Student: The target is a BolA-like protein from Saccharomycetaceae.

Target sequence: MPSEQSIEQKIKSELPQVYNVIVTDISAGCGQSFDVVVVSNEFESKNKLQRSRLINKILKEDIAQIHAFSCKCYTEAEWSKIVI

Starting minibinder: SPALDRLLARLLRMARRTIRKMRKLVRKVRRTSSRRLRRKYQRQIERLFRRAKRVLRRGMRYLRRVGSKQAMDYVDQADQKEAKLQVIAKQAS

Co-folded model of the target and the binder:
Amino acid sequence: MPSEQSIEQKIKSELPQVYNVIVTDISAGCGQSFDVVVVSNEFESKNKLQRSRLINKILKEDIAQIHAFSCKCYTEAEWSKIVI
Amino acid sequence: SPALDRLLARLLRMARRTIRKMRKLVRKVRRTSSRRLRRKYQRQIERLFRRAKRVLRRGMRYLRRVGSKQAMDYVDQADQKEAKLQVIAKQAS
């Protein structure tokens, strides 16, 4: 069953140069719904659809096991403007 | 469109207010030695986050139905505020 930690580890394993990964179980810890933020400069060459497809491919098996999933993908430059 | 501008302004004001409230509670979580009070503050942070997320997503759903270039830019701005709220909520755990 997917967890915040297992999803985070899988993304970091598949994208070892990722700057930040934030995974939140929004089903009160039941492992059924997750909001994910991924920050990586690998996204600089990708549009929103391409970014989403990359993450969905990495997490294909996890997404199949859960009720709901959302992902927000940013470059480091985009992310720096968000967090200030 | 003035109507879209007013909607975005309301969403951003709500998000800013929520961020302030959540940040104050995160400080309380970090300073409190009581497990009972820490859990109380954590639950308050979670409620604030869920409430703000619900409002932002409702606004984004409307903006996506409008679908103009302006509306889609505003979806991106609201989505970014949701991401910021998520970061702050994570700091409490």
């Amino acid at each position: 069953m997917p967890s915040e930690q297992s999803i985070e580890q899988k993304i970091k394993s598949e994208l070892p140069q990722v700057y930040n990964v934030i995974v939140t179980d929004i089903s009160a810890g039941c492992g059924q719904s997750f909001d994910v933020v991924v920050v990586s400069n690998e996204f600089e060459s990708k549009n929103k659809l391409q970014r989403s497809r990359l993450i969905n491919k990495i997490l294909k098996e996890d997404i199949a096991q859960i009720h709901a999933f959302s992902c927000k993908c940013y470059t480091e430059a985009e992310w720096s403007k968000i967090v200030i | 469109s003035p109507a879209l501008d007013r909607l975005l302004a309301r969403l951003l004001r709500m998000a800013r207010r929520t961020i302030r409230k959540m940040r104050k509670l995160v400080r309380k979580v970090r300073r409190t030695s009581s497990r009972r009070l820490r859990r109380k503050y954590q639950r308050q942070i979670e409620r604030l986050f869920r409430r703000a997320k619900r409002v932002l997503r409702r606004g984004m759903r409307y903006l996506r139905r409008v679908g103009s270039k302006q509306a889609m830019d505003y979806v991106d701005q609201a989505d970014q505020k949701e991401a910021k709220l998520q970061v702050i909520a994570k700091q409490a755990s």

Tutor: All structures and outcomes here come from computation, not from experiment.

Student: Is this binder improved by Q to D at position 77?

Tutor: It appears not; predicted binding hardly changes. Neither side chain at this helix 3 position steadily touches the target, and the start remains our baseline.

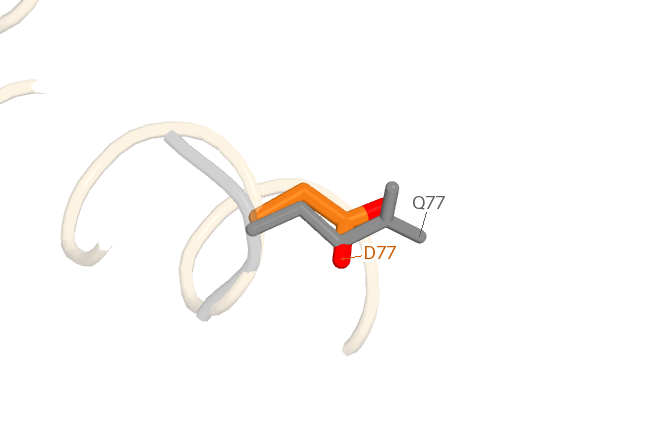
Q to D at position 77, old side chain gray and new orange, with no target residue (blue elsewhere) near enough to draw. Only one of the repeated predictions is pictured each time, with dashes for its possible hydrogen bonds; a bond that most other predictions lack is treated as absent in the text.

Student: With D to P at position 79, would binding get stronger?

Tutor: No, it is predicted to weaken greatly. Proline trades a salt bridge with target K72 for packing against target D35. The binder shifts, and helix 2 loses its salt bridges to that aspartate. Proline probably distorts helix 3.

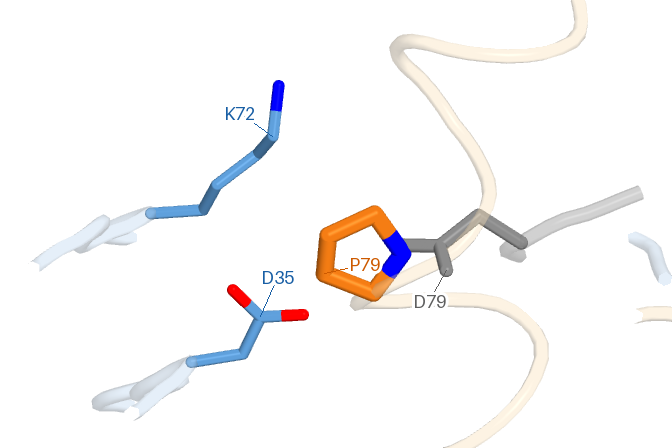
D to P at position 79, the old binder overlaid on the new pose, with target D35 and K72.

Student: Does E to Y at position 82 make a stronger binder or a weaker one?

Tutor: A much weaker one is predicted. The glutamate pairs with target K72, whereas tyrosine leaves no reliable docking. Lost charge or added bulk could be responsible.

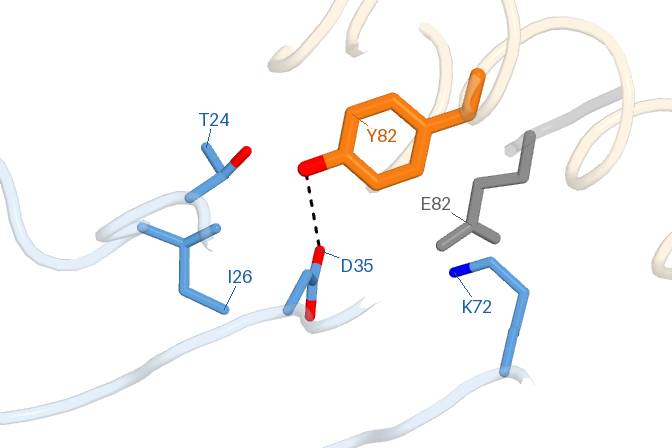
E to Y at position 82, with target T24, I26, D35 and K72.

Student: Does K to I at position 84 improve the binder?

Tutor: It appears not; modelled binding worsens. Both residues rest against target I82, but isoleucine loses the hydrogen bond to target I84's backbone, which may explain the cost.

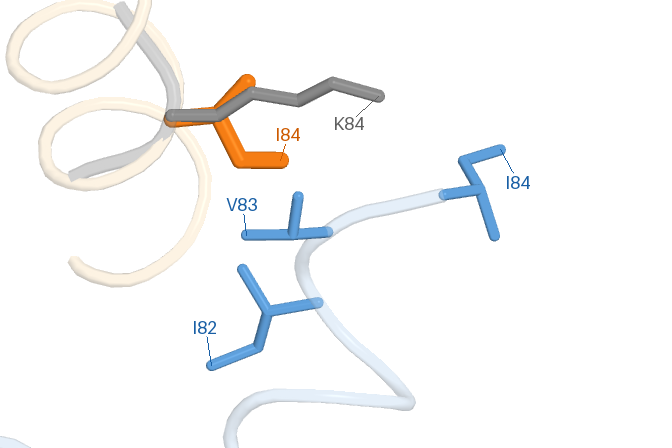
K to I at position 84, with target I82, V83 and I84.

Student: Would D to E at position 79 strengthen binding?

Tutor: Yes, it is predicted to, and this becomes the baseline. Glutamate still lies against target K72, but the salt bridge moves from there to target K48. Its longer reach may suit the space between these lysines.

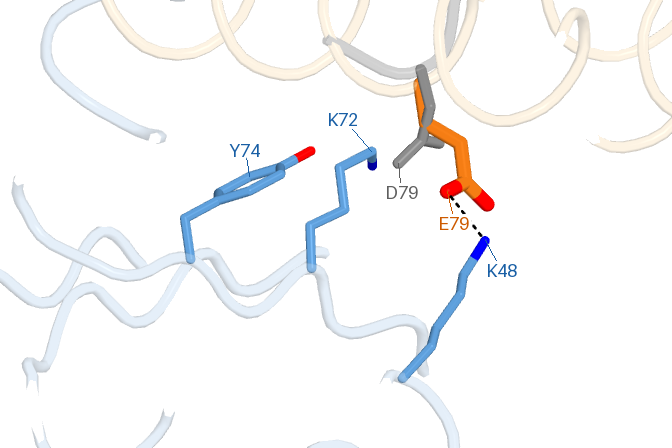
D to E at position 79, with target K48, K72 and Y74.

Student: Is the variant with Q to L at position 80 stronger or weaker than that baseline?

Tutor: Weaker, by prediction. Leucine keeps target Y74 and exchanges target I82 for W79. Binder K84 also loses its hold on the target's tail, perhaps outweighing new contacts there.

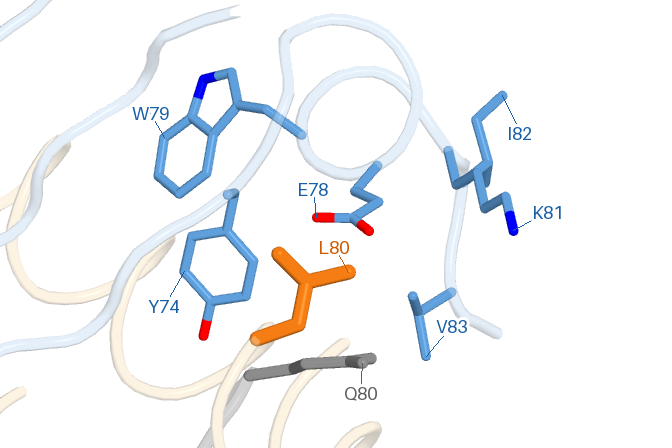
Q to L at position 80, with target Y74, W79 and I82.

Student: Is Q to I at position 80 an improvement?

Tutor: It appears not; computed binding worsens sharply. Isoleucine touches target Y74 and I82 just as glutamine does, so the contacts don't explain the drop.

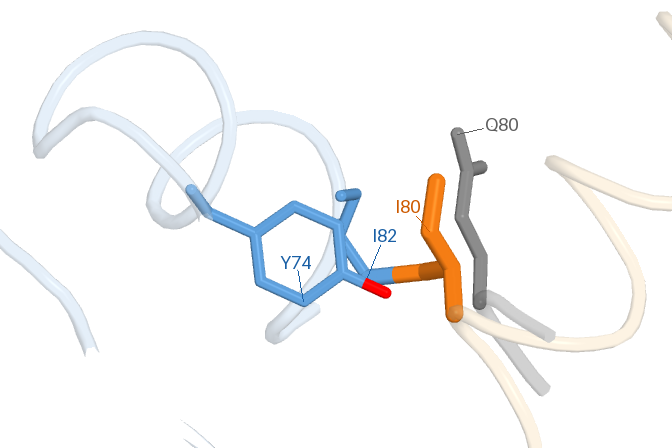
Q to I at position 80, with target Y74 and I82.

Student: Suppose one step combines Q to D at position 77, Q to L at position 80 and K to M at position 81. Would binding strengthen?

Tutor: Yes, it is expected to, and all three join the baseline. Positions 77 and 81, previously without steady partners, now both touch target I82, and the aspartate forms a salt bridge with target K81. Leucine nestles against target Y74, W79 and I82, while helix 1 engages the tail. Singly, the aspartate was neutral on the starting binder and the leucine hurt, so the gain may reflect methionine or the combination.

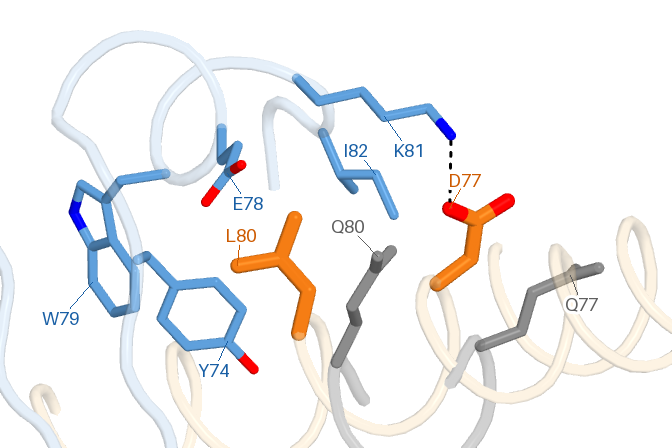
Q to L at position 80 and Q to D at position 77, with target Y74, W79, K81 and I82.

Student: Stronger or weaker with R to S at position 57, L to F at position 80 and E to D at position 82?

Tutor: Weaker, in the model. Serine removes a positive charge near target K72, and aspartate keeps the bridge to that lysine. Phenylalanine, however, meets target K81 instead of I82, and binder I19, R23 and D77 lose contacts. No single edit can be blamed.

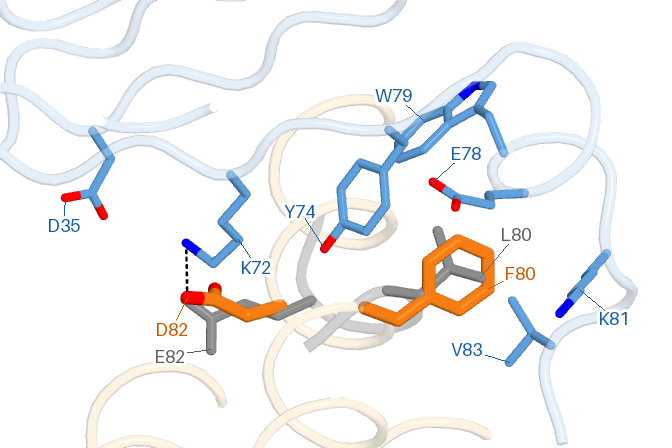
L to F at position 80 and E to D at position 82, with target D35, K72, Y74, W79 and K81.

Student: Is the binder improved by E to D at position 79?

Tutor: It appears not; predicted binding is similar, so glutamate stays. Both touch target K72, and aspartate adds a backbone hydrogen bond to target Y74. Glutamate's bridge to target K48 is already absent in this baseline, perhaps erasing its earlier advantage.

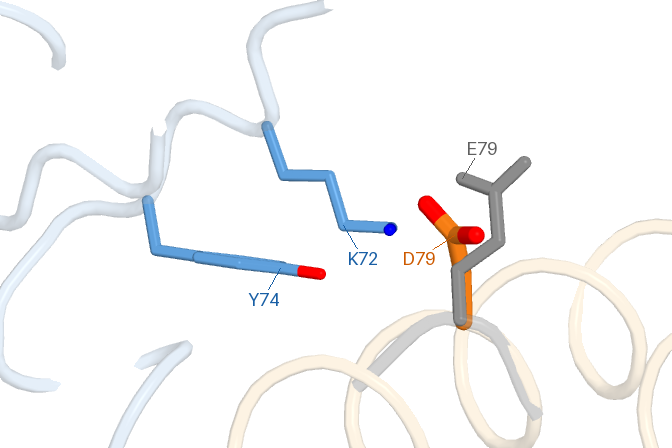
E to D at position 79, with target K72 and Y74.

Student: Would binding strengthen with E to L at position 79, Q to A at position 86 and K to M at position 90?

Tutor: No, it is predicted to weaken greatly, with no dependable placement. In the baseline, position 79 touches target K72, 86 hydrogen-bonds to target T24 and D35, and 90 pairs with target E4. Removing these polar side chains together plausibly unmoors the helix.

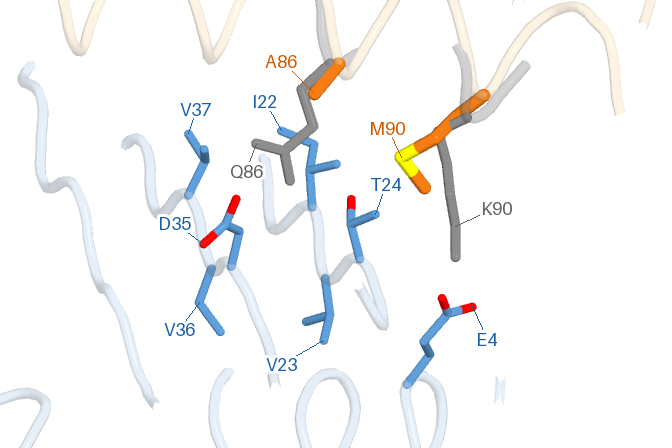
Q to A at position 86 and K to M at position 90, with target E4, I22, T24 and D35.

Student: Which describes S to R at position 33, V to I at position 66 and L to M at position 85 together: stronger or weaker?

Tutor: Neither; modelled binding is about equal, and the baseline stays. These positions, in a loop, helix 2 and helix 3 respectively, have no lasting target contact before or after.

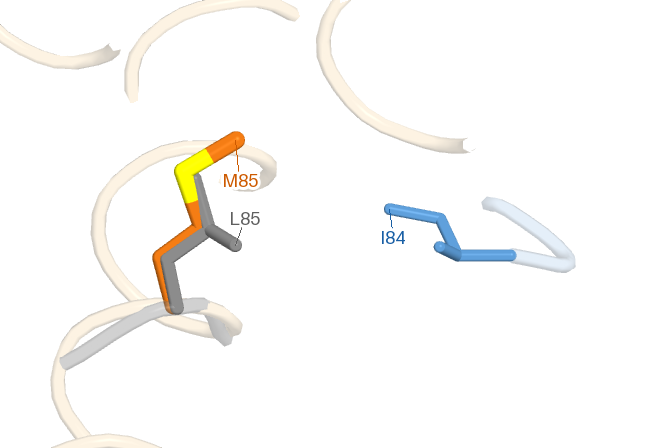
L to M at position 85, with target I84.

Student: Do R to L at position 16, M to P at position 81 and K to W at position 90 improve things?

Tutor: It appears not; predicted binding is far worse and the docking uncertain. The original residues hold target V83 and I84, I82, and E4, respectively. Losing those contacts or kinking helix 3 with proline could each contribute.

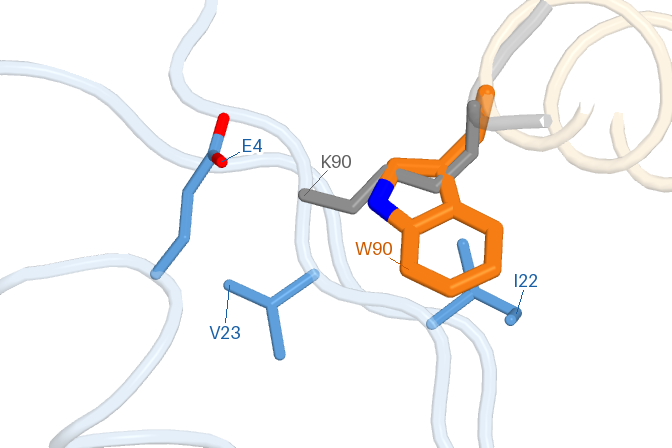
K to W at position 90, with target E4, I22 and V23.

Student: If the binder carried A to L at position 83, would it bind more strongly?

Tutor: No, far more weakly by prediction, with no convincing bound arrangement. Alanine fits against target V37, Y74 and W79, where leucine probably lacks room.

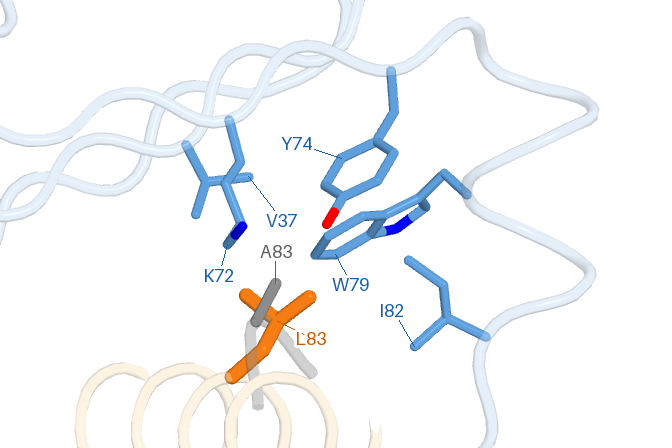
A to L at position 83, with target V37, Y74 and W79.

Student: Stronger or weaker with E to Q at position 46?

Tutor: Neither, as computed, so the baseline holds. Both residues sit in helix 2 without a steady target partner. Binder K53 loses its bridge to target D35 at no apparent cost.

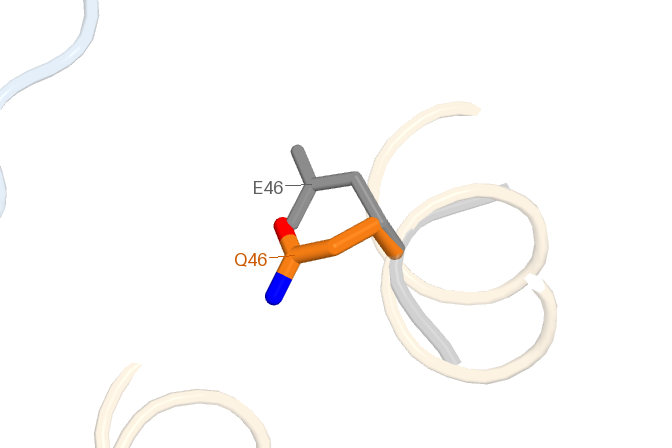
E to Q at position 46, with no target residue near enough to draw.

Student: Is the binder improved by a step with D to L at position 76, D to H at position 77 and E to L at position 79?

Tutor: It appears not; modelled binding falls steeply, and no trustworthy complex emerges. The three acidic residues face target K48, K81 and K72, respectively, so lost charge complementarity is a likely cause.

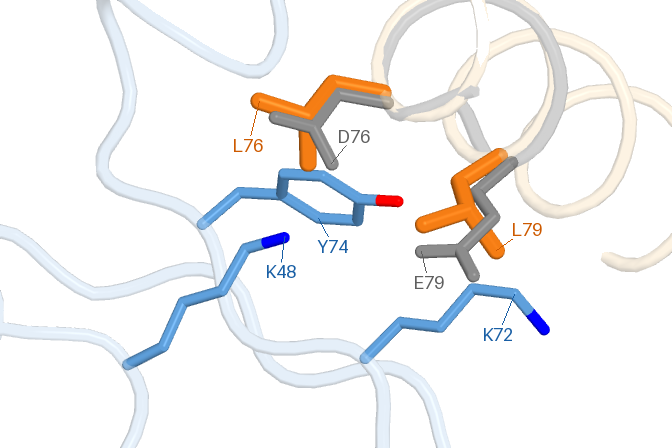
E to L at position 79 and D to L at position 76, overlaid on the baseline's pose, with target K48, K72 and Y74.

Student: Would D to Y at position 76 alone strengthen binding?

Tutor: No, a large loss is predicted. Tyrosine lies against target K48 and Y74 and hydrogen-bonds to target E78, but this apparently cannot replace aspartate's salt bridge with that lysine.

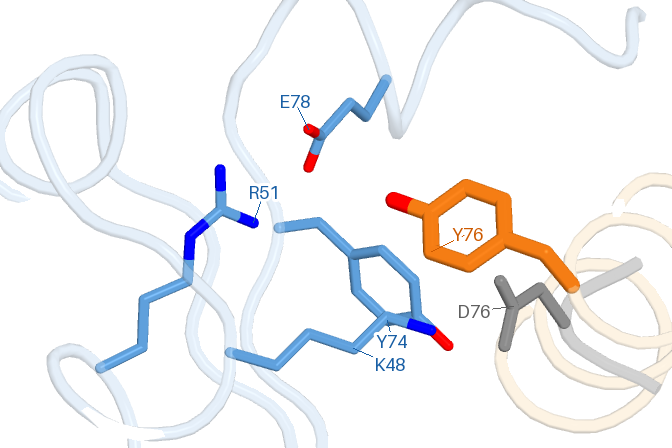
D to Y at position 76, with target K48, R51, Y74 and E78.

Student: Does I to A at position 19 give a stronger binder or a weaker one?

Tutor: A stronger one is predicted, and it becomes the baseline. This helix 1 position still touches target I84, and now binder L85 does too. The smaller side chain may let the tail settle between the helices.

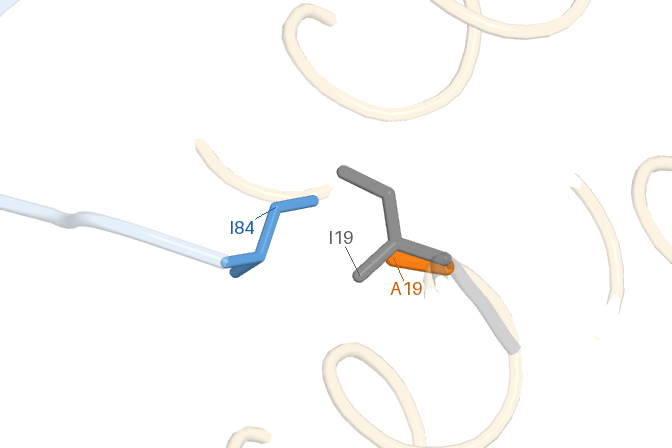
I to A at position 19, with target I84.

Student: Is it improved by Q to S at position 86?

Tutor: It appears not; computed binding worsens. Glutamine hydrogen-bonds to target T24 and the backbone of target D35, while serine, probably too short, only grazes target I22 and V37. Binder E82 also loses its bridge to target K72.

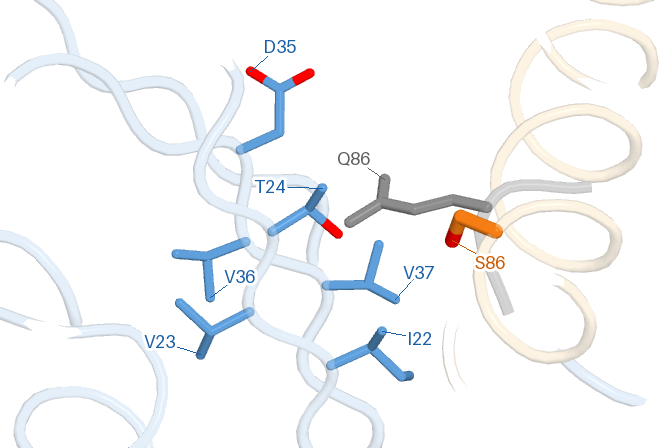
Q to S at position 86, with target I22, T24, D35 and V37.

Student: Which design is best overall?

Tutor: The one carrying A19, D77, E79, L80 and M81, predicted to bind far better than the start: SPALDRLLARLLRMARRTARKMRKLVRKVRRTSSRRLRRKYQRQIERLFRRAKRVLRRGMRYLRRVGSKQAMDYVDDAELMEAKLQVIAKQAS

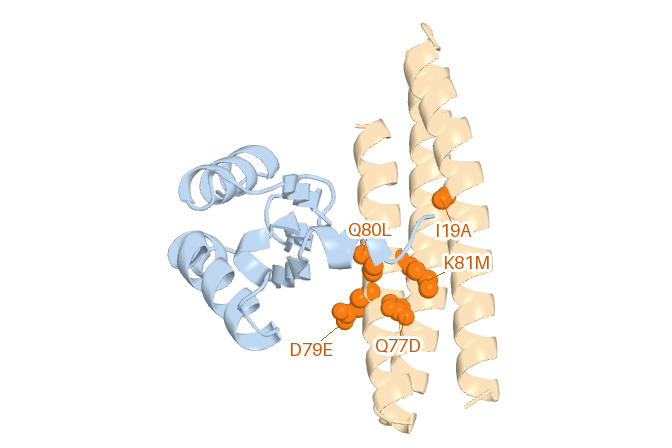
The final complex, target pale blue and binder pale orange, with side chains that differ from the start as orange spheres.

Student: What does this target want from a binder?

Tutor: The predictions favor an interface carried by helix 3, with acidic residues at 76, 77, 79 and 82 facing target K48, K81 and K72. They favor small alanine at 83 against the target's hydrophobic patch, and leucine at 80 when accompanied by binder D77 and M81. Further along, they favor long polar side chains: lysine at 84 for backbone hydrogen bonds, glutamine at 86 for the target's strands, and probably lysine at 90 for target E4, though that position only changes alongside others. On helix 1, alanine at 19 suits the target's tail.

They disfavor proline in helix 3, extra bulk at 83, isoleucine at 80 or 84, a short serine at 86, and tyrosine in place of the acids at 76 or 82.